The starting design was a 67-residue minibinder that laid its second strand alongside a strand of the target, with its first helix resting across the neighbouring surface. The target was the solute-binding protein family 3/N-terminal domain-containing protein from an Acidobacteriota bacterium.

Target sequence: MRRLLGMLLLVAAPFYSTHRARACGDKLLILGRPLHFRSRPASILAYAPPGSALEPMLASQQWTTAIAKGRHRVIVILTPERLFQVLKAERFDLILVAWAEATESPARVAGTSFPAVVVPVVANVSRENFRNAEKQYGVAIKSTGKSGEYLSEIDRAVGLHDLRMEAAARGKKNQNRGS

Starting design: MESFTLKLPDGSYYQISEDFDDDFLEYMLSTAYDSLKKYLEYLKKNDPETYEKLKKFLDYYEKKKKQ

Folding the sequences together gives this model.
Amino acid sequence: MRRLLGMLLLVAAPFYSTHRARACGDKLLILGRPLHFRSRPASILAYAPPGSALEPMLASQQWTTAIAKGRHRVIVILTPERLFQVLKAERFDLILVAWAEATESPARVAGTSFPAVVVPVVANVSRENFRNAEKQYGVAIKSTGKSGEYLSEIDRAVGLHDLRMEAAARGKKNQNRGS
Amino acid sequence: MESFTLKLPDGSYYQISEDFDDDFLEYMLSTAYDSLKKYLEYLKKNDPETYEKLKKFLDYYEKKKKQ
Repeated sequence: MRRLLGMLLLVAAPFYSTHRARACGDKLLILGRPLHFRSRPASILAYAPPGSALEPMLASQQWTTAIAKGRHRVIVILTPERLFQVLKAERFDLILVAWAEATESPARVAGTSFPAVVVPVVANVSRENFRNAEKQYGVAIKSTGKSGEYLSEIDRAVGLHDLRMEAAARGKKNQNRGS
Repeated sequence: MESFTLKLPDGSYYQISEDFDDDFLEYMLSTAYDSLKKYLEYLKKNDPETYEKLKKFLDYYEKKKKQ
């Protein structure tokens, strides 16, 4: 019953208030605090073809609890064709890919064409494997984490995305100055 | 607080917070509007009940954007 409310489309319509609609967007820049900025809802694409090492994490209660607490939106994509179709049709902050497949993954290649941050998910968690993934990608997620760890890892990845977008905007302004 | 799964025709699926308000719905639509419109045609044929619910929501969103 509550899962049908995720379609929510008929229930949410009568509850809207324009005052509530401004709260998240307006406050991110005004408050300027890293914790509020890091806690914003994120749009996340998870590339998990059949047999992907991401499947256990995505099915876990720890992960779904983190998604709910962070108010994140996740779409799980099973094929390369859908991956590119969805990337053209939706905006994403993060693209999750199994670290073992990251070099050859269509999701890593797709991430080079879009402004999303590619985040490797590490299934065989050792300190070395996780550190290597973080070194290579700037962020990583442990597939066997707790909900608080997922929230923290997502917040770091979103922060990296926002820094990257800010840096790109500064580069644009420098070009426009005619240097 | 819980999330739920919205399964799509091709086996892809969303995971979304159950705690909806206008701000969250606006965010969802601002990031996924074209995808939802595309699936309306599939839903009209294959799941009319879900189609009607989603159509009402999209009509609300479009009306709100005119303001």

Every structure and binding outcome here was computed, with nothing measured in an experiment.

Binder Tyr13 and Gln15 paired with target Val76 and Val74 through backbone hydrogen bonds. Binder Tyr14 and Ser35 both hydrogen-bonded to target Glu90, and the first helix also met target Arg71, Arg73 and Arg91. Each candidate was made from the best design so far, called the template, and compared with it.

The first candidate combined D34R and Y60E, and it ranked far worse. Binder Asp34, in the first helix, had rested against target Ala89, while Tyr60, in the second, only grazed target Ala13. The candidate could not be placed reliably on the target, and neither mutation can be blamed alone.

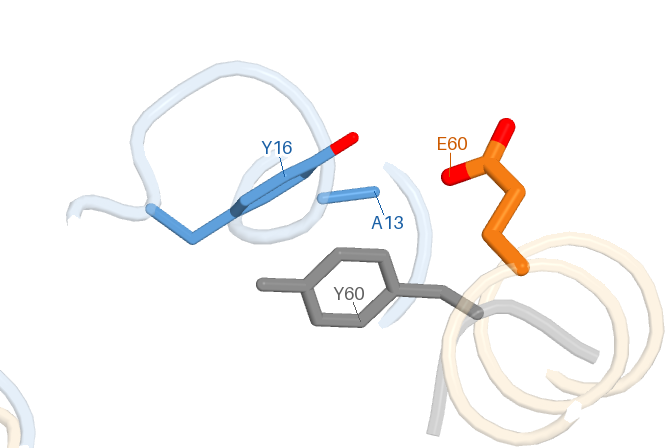
Y60E is overlaid on the template's pose near target Ala13 and Tyr16, with the old side chain gray, the new one orange and target residues blue. Only one of the repeated predictions is pictured each time, with dashes for its possible hydrogen bonds; the text counts only contacts that most of the models share.

With F24V, the modelled interface improved. Valine kept this first-helix position against target Arg71, while the binder shifted and its Ser3 left target Thr64. The smaller side chain may have let the helix settle more comfortably. This candidate became the template.

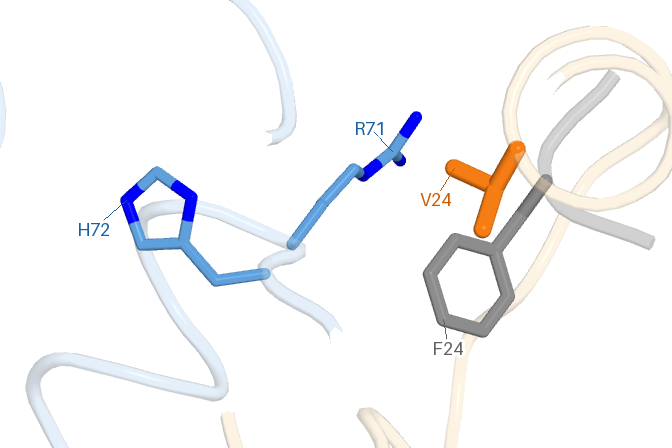
F24V is shown beside target Arg71 and His72.

Together, V24Q and S35G were predicted to weaken binding. Binder Gln24 added contact with target Pro41 and a hydrogen bond to Arg71, but binder Gly35 lost serine's hydrogen bond to target Glu90, and the pose moved. That loss, or glycine's tendency to loosen a helix, may have outweighed the gains, although the mutations were not separated.

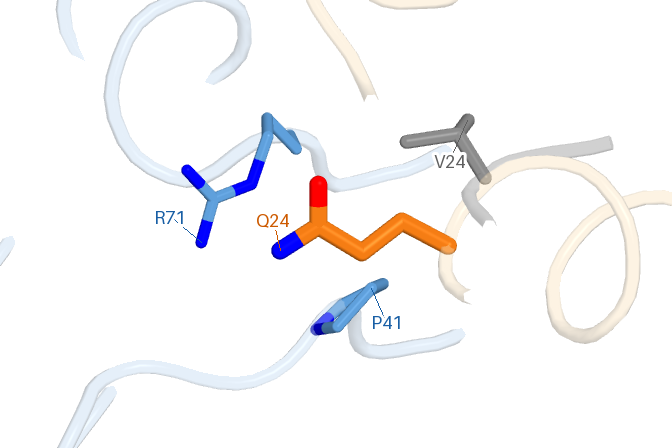
V24Q appears with target Pro41 and Arg71.

Q15I, in the second strand, was predicted to be advantageous. Glutamine had hydrogen-bonded to target Trp63 and the backbone of Leu58. Isoleucine instead lay against target Ile67 and kept the backbone pairing with Val74, while in the shifted pose binder Asp10 stopped packing against target Arg82. A hydrophobic, beta-branched residue plausibly suited both the strand and its nonpolar surroundings. The mutation was carried forward.

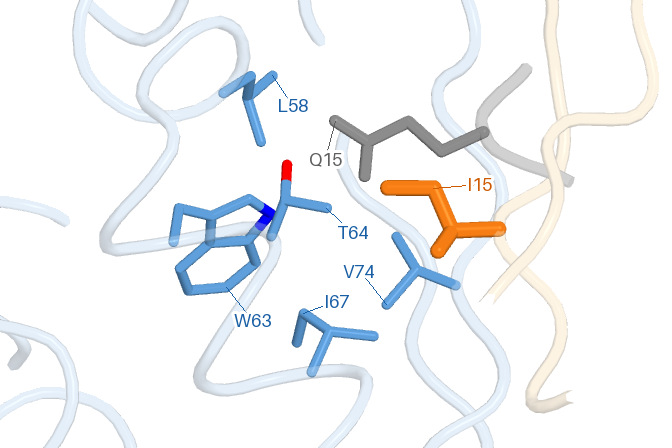
Q15I is drawn among target Leu58, Trp63, Ile67 and Val74.

After S12G, the modelled interface deteriorated sharply. Binder Ser12, in the same strand, had touched target Ile77 and hydrogen-bonded to the backbone of Leu78, whereas glycine merely brushed the target. Contacts gained elsewhere apparently could not offset the missing bond and a more flexible strand.

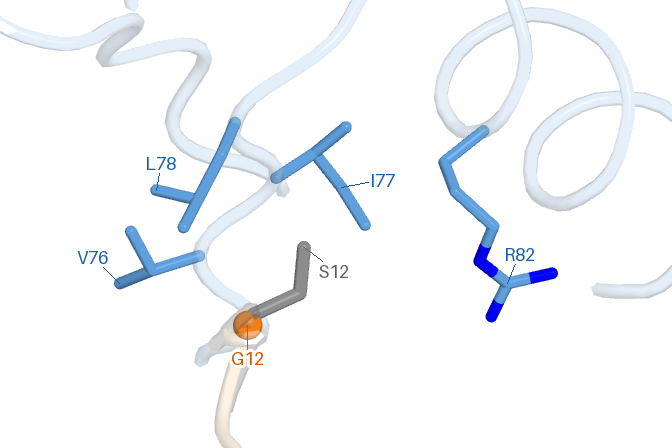
S12G is shown with target Val76, Ile77, Leu78 and Arg82.

D22Y was predicted to be severely damaging. Binder Asp22, in the first helix, had no consistent partner on the target, and the candidate yielded no dependable placement. The contacts do not explain this result.

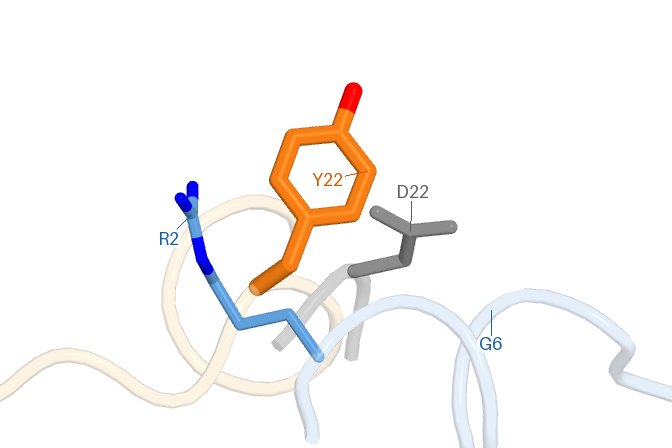
D22Y is superimposed on the template's pose near target Arg2 and Gly6.

The Y14I candidate ranked much worse. Isoleucine preserved this strand position's contact with target Ile75 but lost both the packing and the hydrogen bond with Glu90. The binder shifted, and its Tyr39 lost a hydrogen bond to target Arg82. Hydrophobic contact alone seemed insufficient here.

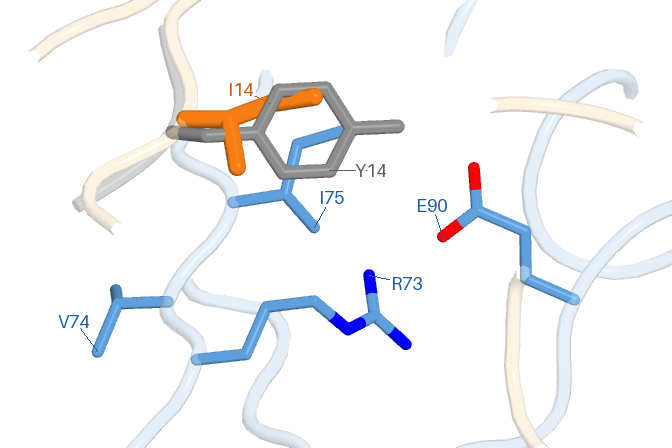
Y14I appears beside target Arg73, Ile75 and Glu90.

S35M was predicted to weaken binding greatly. Binder Ser35 had nestled against target Glu90 and hydrogen-bonded to it, and with methionine no reliable complex emerged. Like the earlier glycine, methionine lacks a hydroxyl, which suggests that a small hydrogen-bond donor suited this helix position.

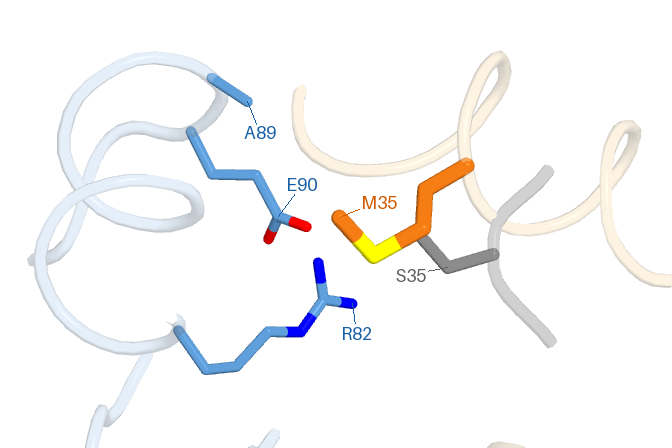
S35M is drawn with target Arg82, Ala89 and Glu90.

Under S12D, the design ranked far worse. Its placement was too uncertain to assign new contacts. Aspartate's charged side chain cannot donate a hydrogen bond as serine's can, so it may have been a poor partner for the backbone of target Leu78.

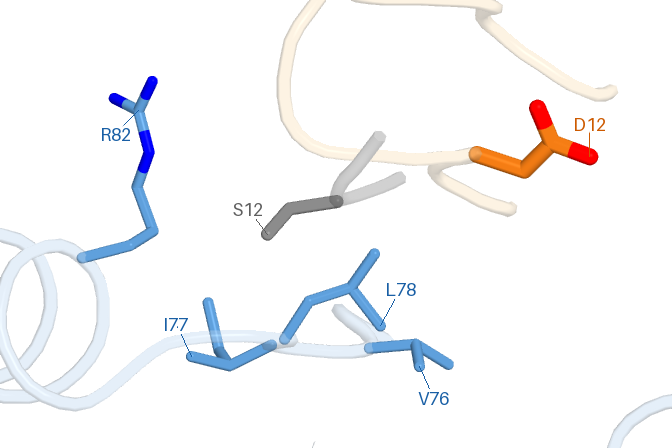
S12D is laid onto the template's pose beside target Ile77, Leu78 and Arg82.

Y13A made the modelled interface deteriorate markedly. Binder Tyr13 had both paired with and leaned against target Val76, and the alanine candidate found no convincing position. Since alanine can make the same backbone bond, the ring probably mattered, through packing or by favoring the strand conformation.

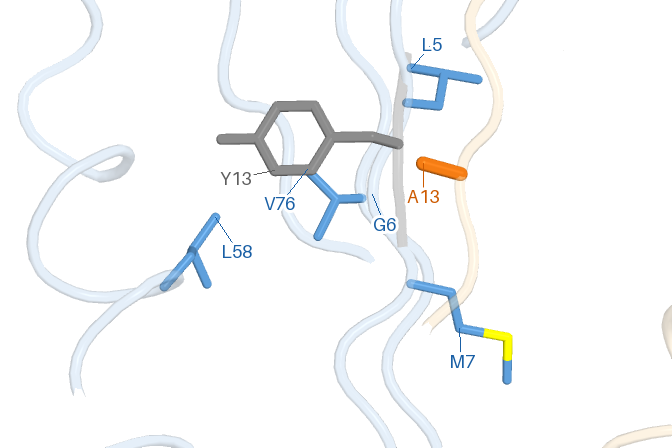
Y13A is shown among target Met7, Leu58 and Val76.

For A32E, the predicted effect was highly damaging. Binder Ala32, in the first helix, had sat against target Arg73 and Glu90. No trustworthy pose was obtained, but glutamate could have crowded that space and brought a negative charge close to target Glu90.

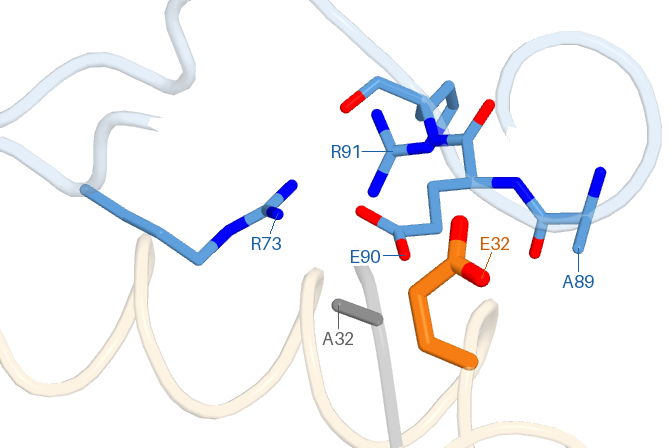
A32E is overlaid on the template's pose near target Arg73, Glu90 and Arg91.

The I15R candidate ranked much worse. Binder Ile15 had lain against target Ile67, whereas the arginine candidate could not be positioned with confidence. A long, charged side chain presumably fitted poorly where isoleucine had already outperformed polar glutamine.

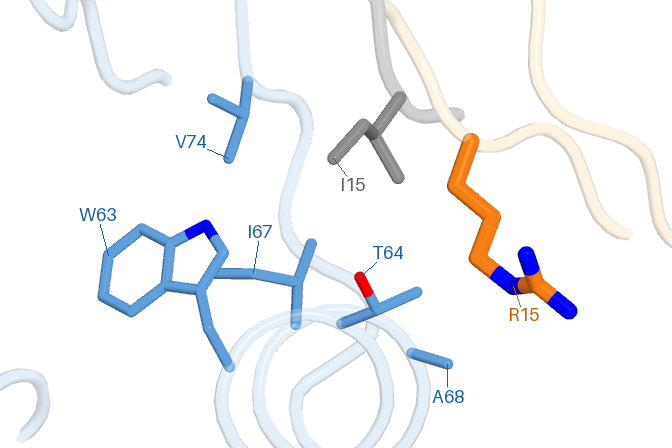
I15R is superimposed on the template's pose among target Trp63, Ile67 and Val74.

M28H and T31Q, made together in the first helix, were predicted to strengthen binding. Binder Met28 had touched only target Arg73; histidine also reached target Pro41, Ala42 and His72 and hydrogen-bonded to the backbone of Arg71. Binder Gln31 exchanged threonine's hydrogen bond to target Arg73 for one to Ser43, keeping the backbone bond with target Arg91.

These polar side chains may have matched the target's loops and adjoining strands better, though neither can take sole credit. Both entered the template, even though binder Ile15, Ser17 and Tyr39 lost their respective contacts with target Ile67, Arg71 and Arg82.

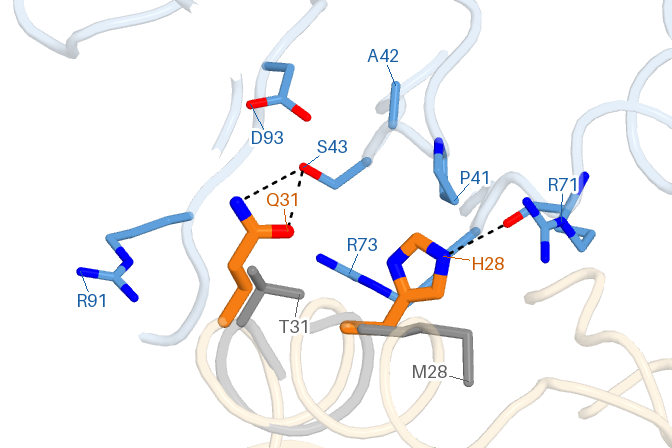
M28H and T31Q appear with target Pro41, Ser43, Arg71, Arg73 and Arg91.

With Y14F, the modelled interface deteriorated severely. Phenylalanine still met target Ile75 but no longer engaged Glu90, and as the pose moved, binder Gln31 lost its bond to target Ser43. Only a hydroxyl had been removed, which points to its hydrogen bond with target Glu90 as an anchor.

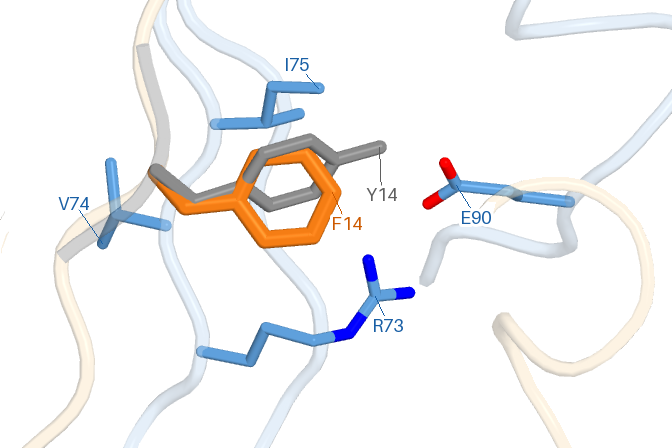
Y14F is shown near target Ile75 and Glu90, with the template laid onto the new pose.

S12M ranked far worse than the template. The binder adopted a different pose, with methionine against target Val76 and Leu78 but without serine's hydrogen bond to the Leu78 backbone. Glycine, aspartate and methionine had now all fared badly, suggesting a need for serine's compact hydroxyl.

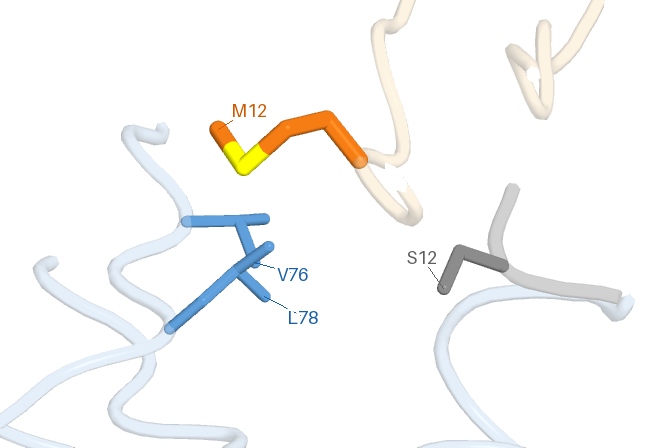
S12M is drawn beside target Val76 and Leu78, with the template overlaid on the new pose.

S17N was predicted to be advantageous. Binder Ser17, in the second strand, had no persistent contact in the template, whereas asparagine hydrogen-bonded to the backbone of target Ala68. The longer amide probably bridged a gap that serine could not. The mutation was kept.

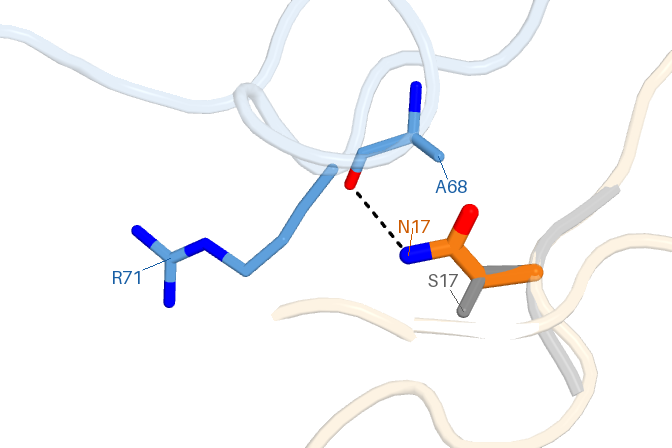
S17N appears next to target Ala68 and Arg71.

Y14R was predicted to weaken binding substantially. Arginine retained contact with target Ile75 and formed a salt bridge with Glu90, but it also approached the positive charge of target Arg73. The binder shifted, gaining some packing while its Asn17, Gln31 and Ala32 lost interactions with target Ala68, Arg91 and Arg73, respectively. Repulsion and displacement may have cost more than the salt bridge returned.

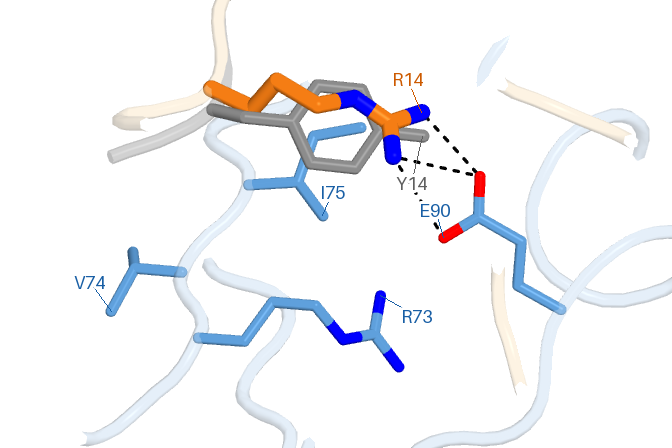
Y14R is shown with target Arg73, Ile75 and Glu90.

The best design overall carried Q15I, S17N, F24V, M28H and T31Q. It ranked far better than the start, and its interface was predicted with confidence.

Final design: MESFTLKLPDGSYYIINEDFDDDVLEYHLSQAYDSLKKYLEYLKKNDPETYEKLKKFLDYYEKKKKQ

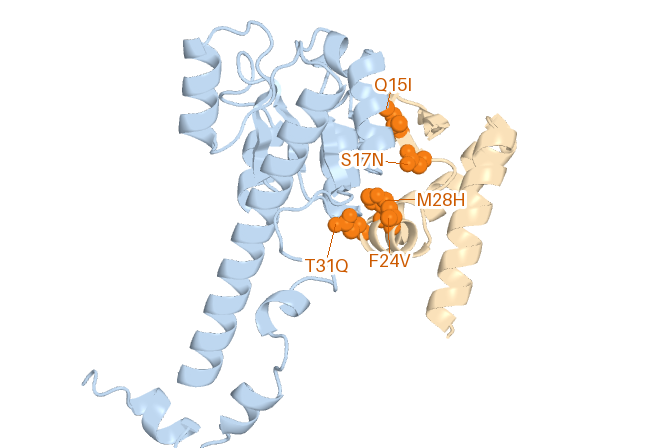
The whole final complex shows the target in pale blue and the binder in pale orange, with side chains that differ from the start as orange spheres.

Against this target, the predictions favor a binder strand paired with target Val74 and Val76. Along it, they prefer binder Ser12 for bonding to the backbone of target Leu78, the Tyr13 ring against target Val76, and Tyr14 for joining contact at target Ile75 to a hydrogen bond at Glu90. They also favor a beta-branched hydrophobic residue at binder position 15, although its contact with target Ile67 did not persist, and an amide at 17 that reaches target Ala68.

On the binder's first helix, the predictions favor compact Val24 beside target Arg71, the polar pair His28 and Gln31, and small residues facing target Glu90, namely Ala32 and hydroxyl-bearing Ser35. They argue against removing the hydroxyls at binder positions 12, 14 and 35, trimming the ring at 13, or introducing aspartate at 12, arginine at 14 or 15, tyrosine at 22, glutamate at 32, or D34R together with Y60E.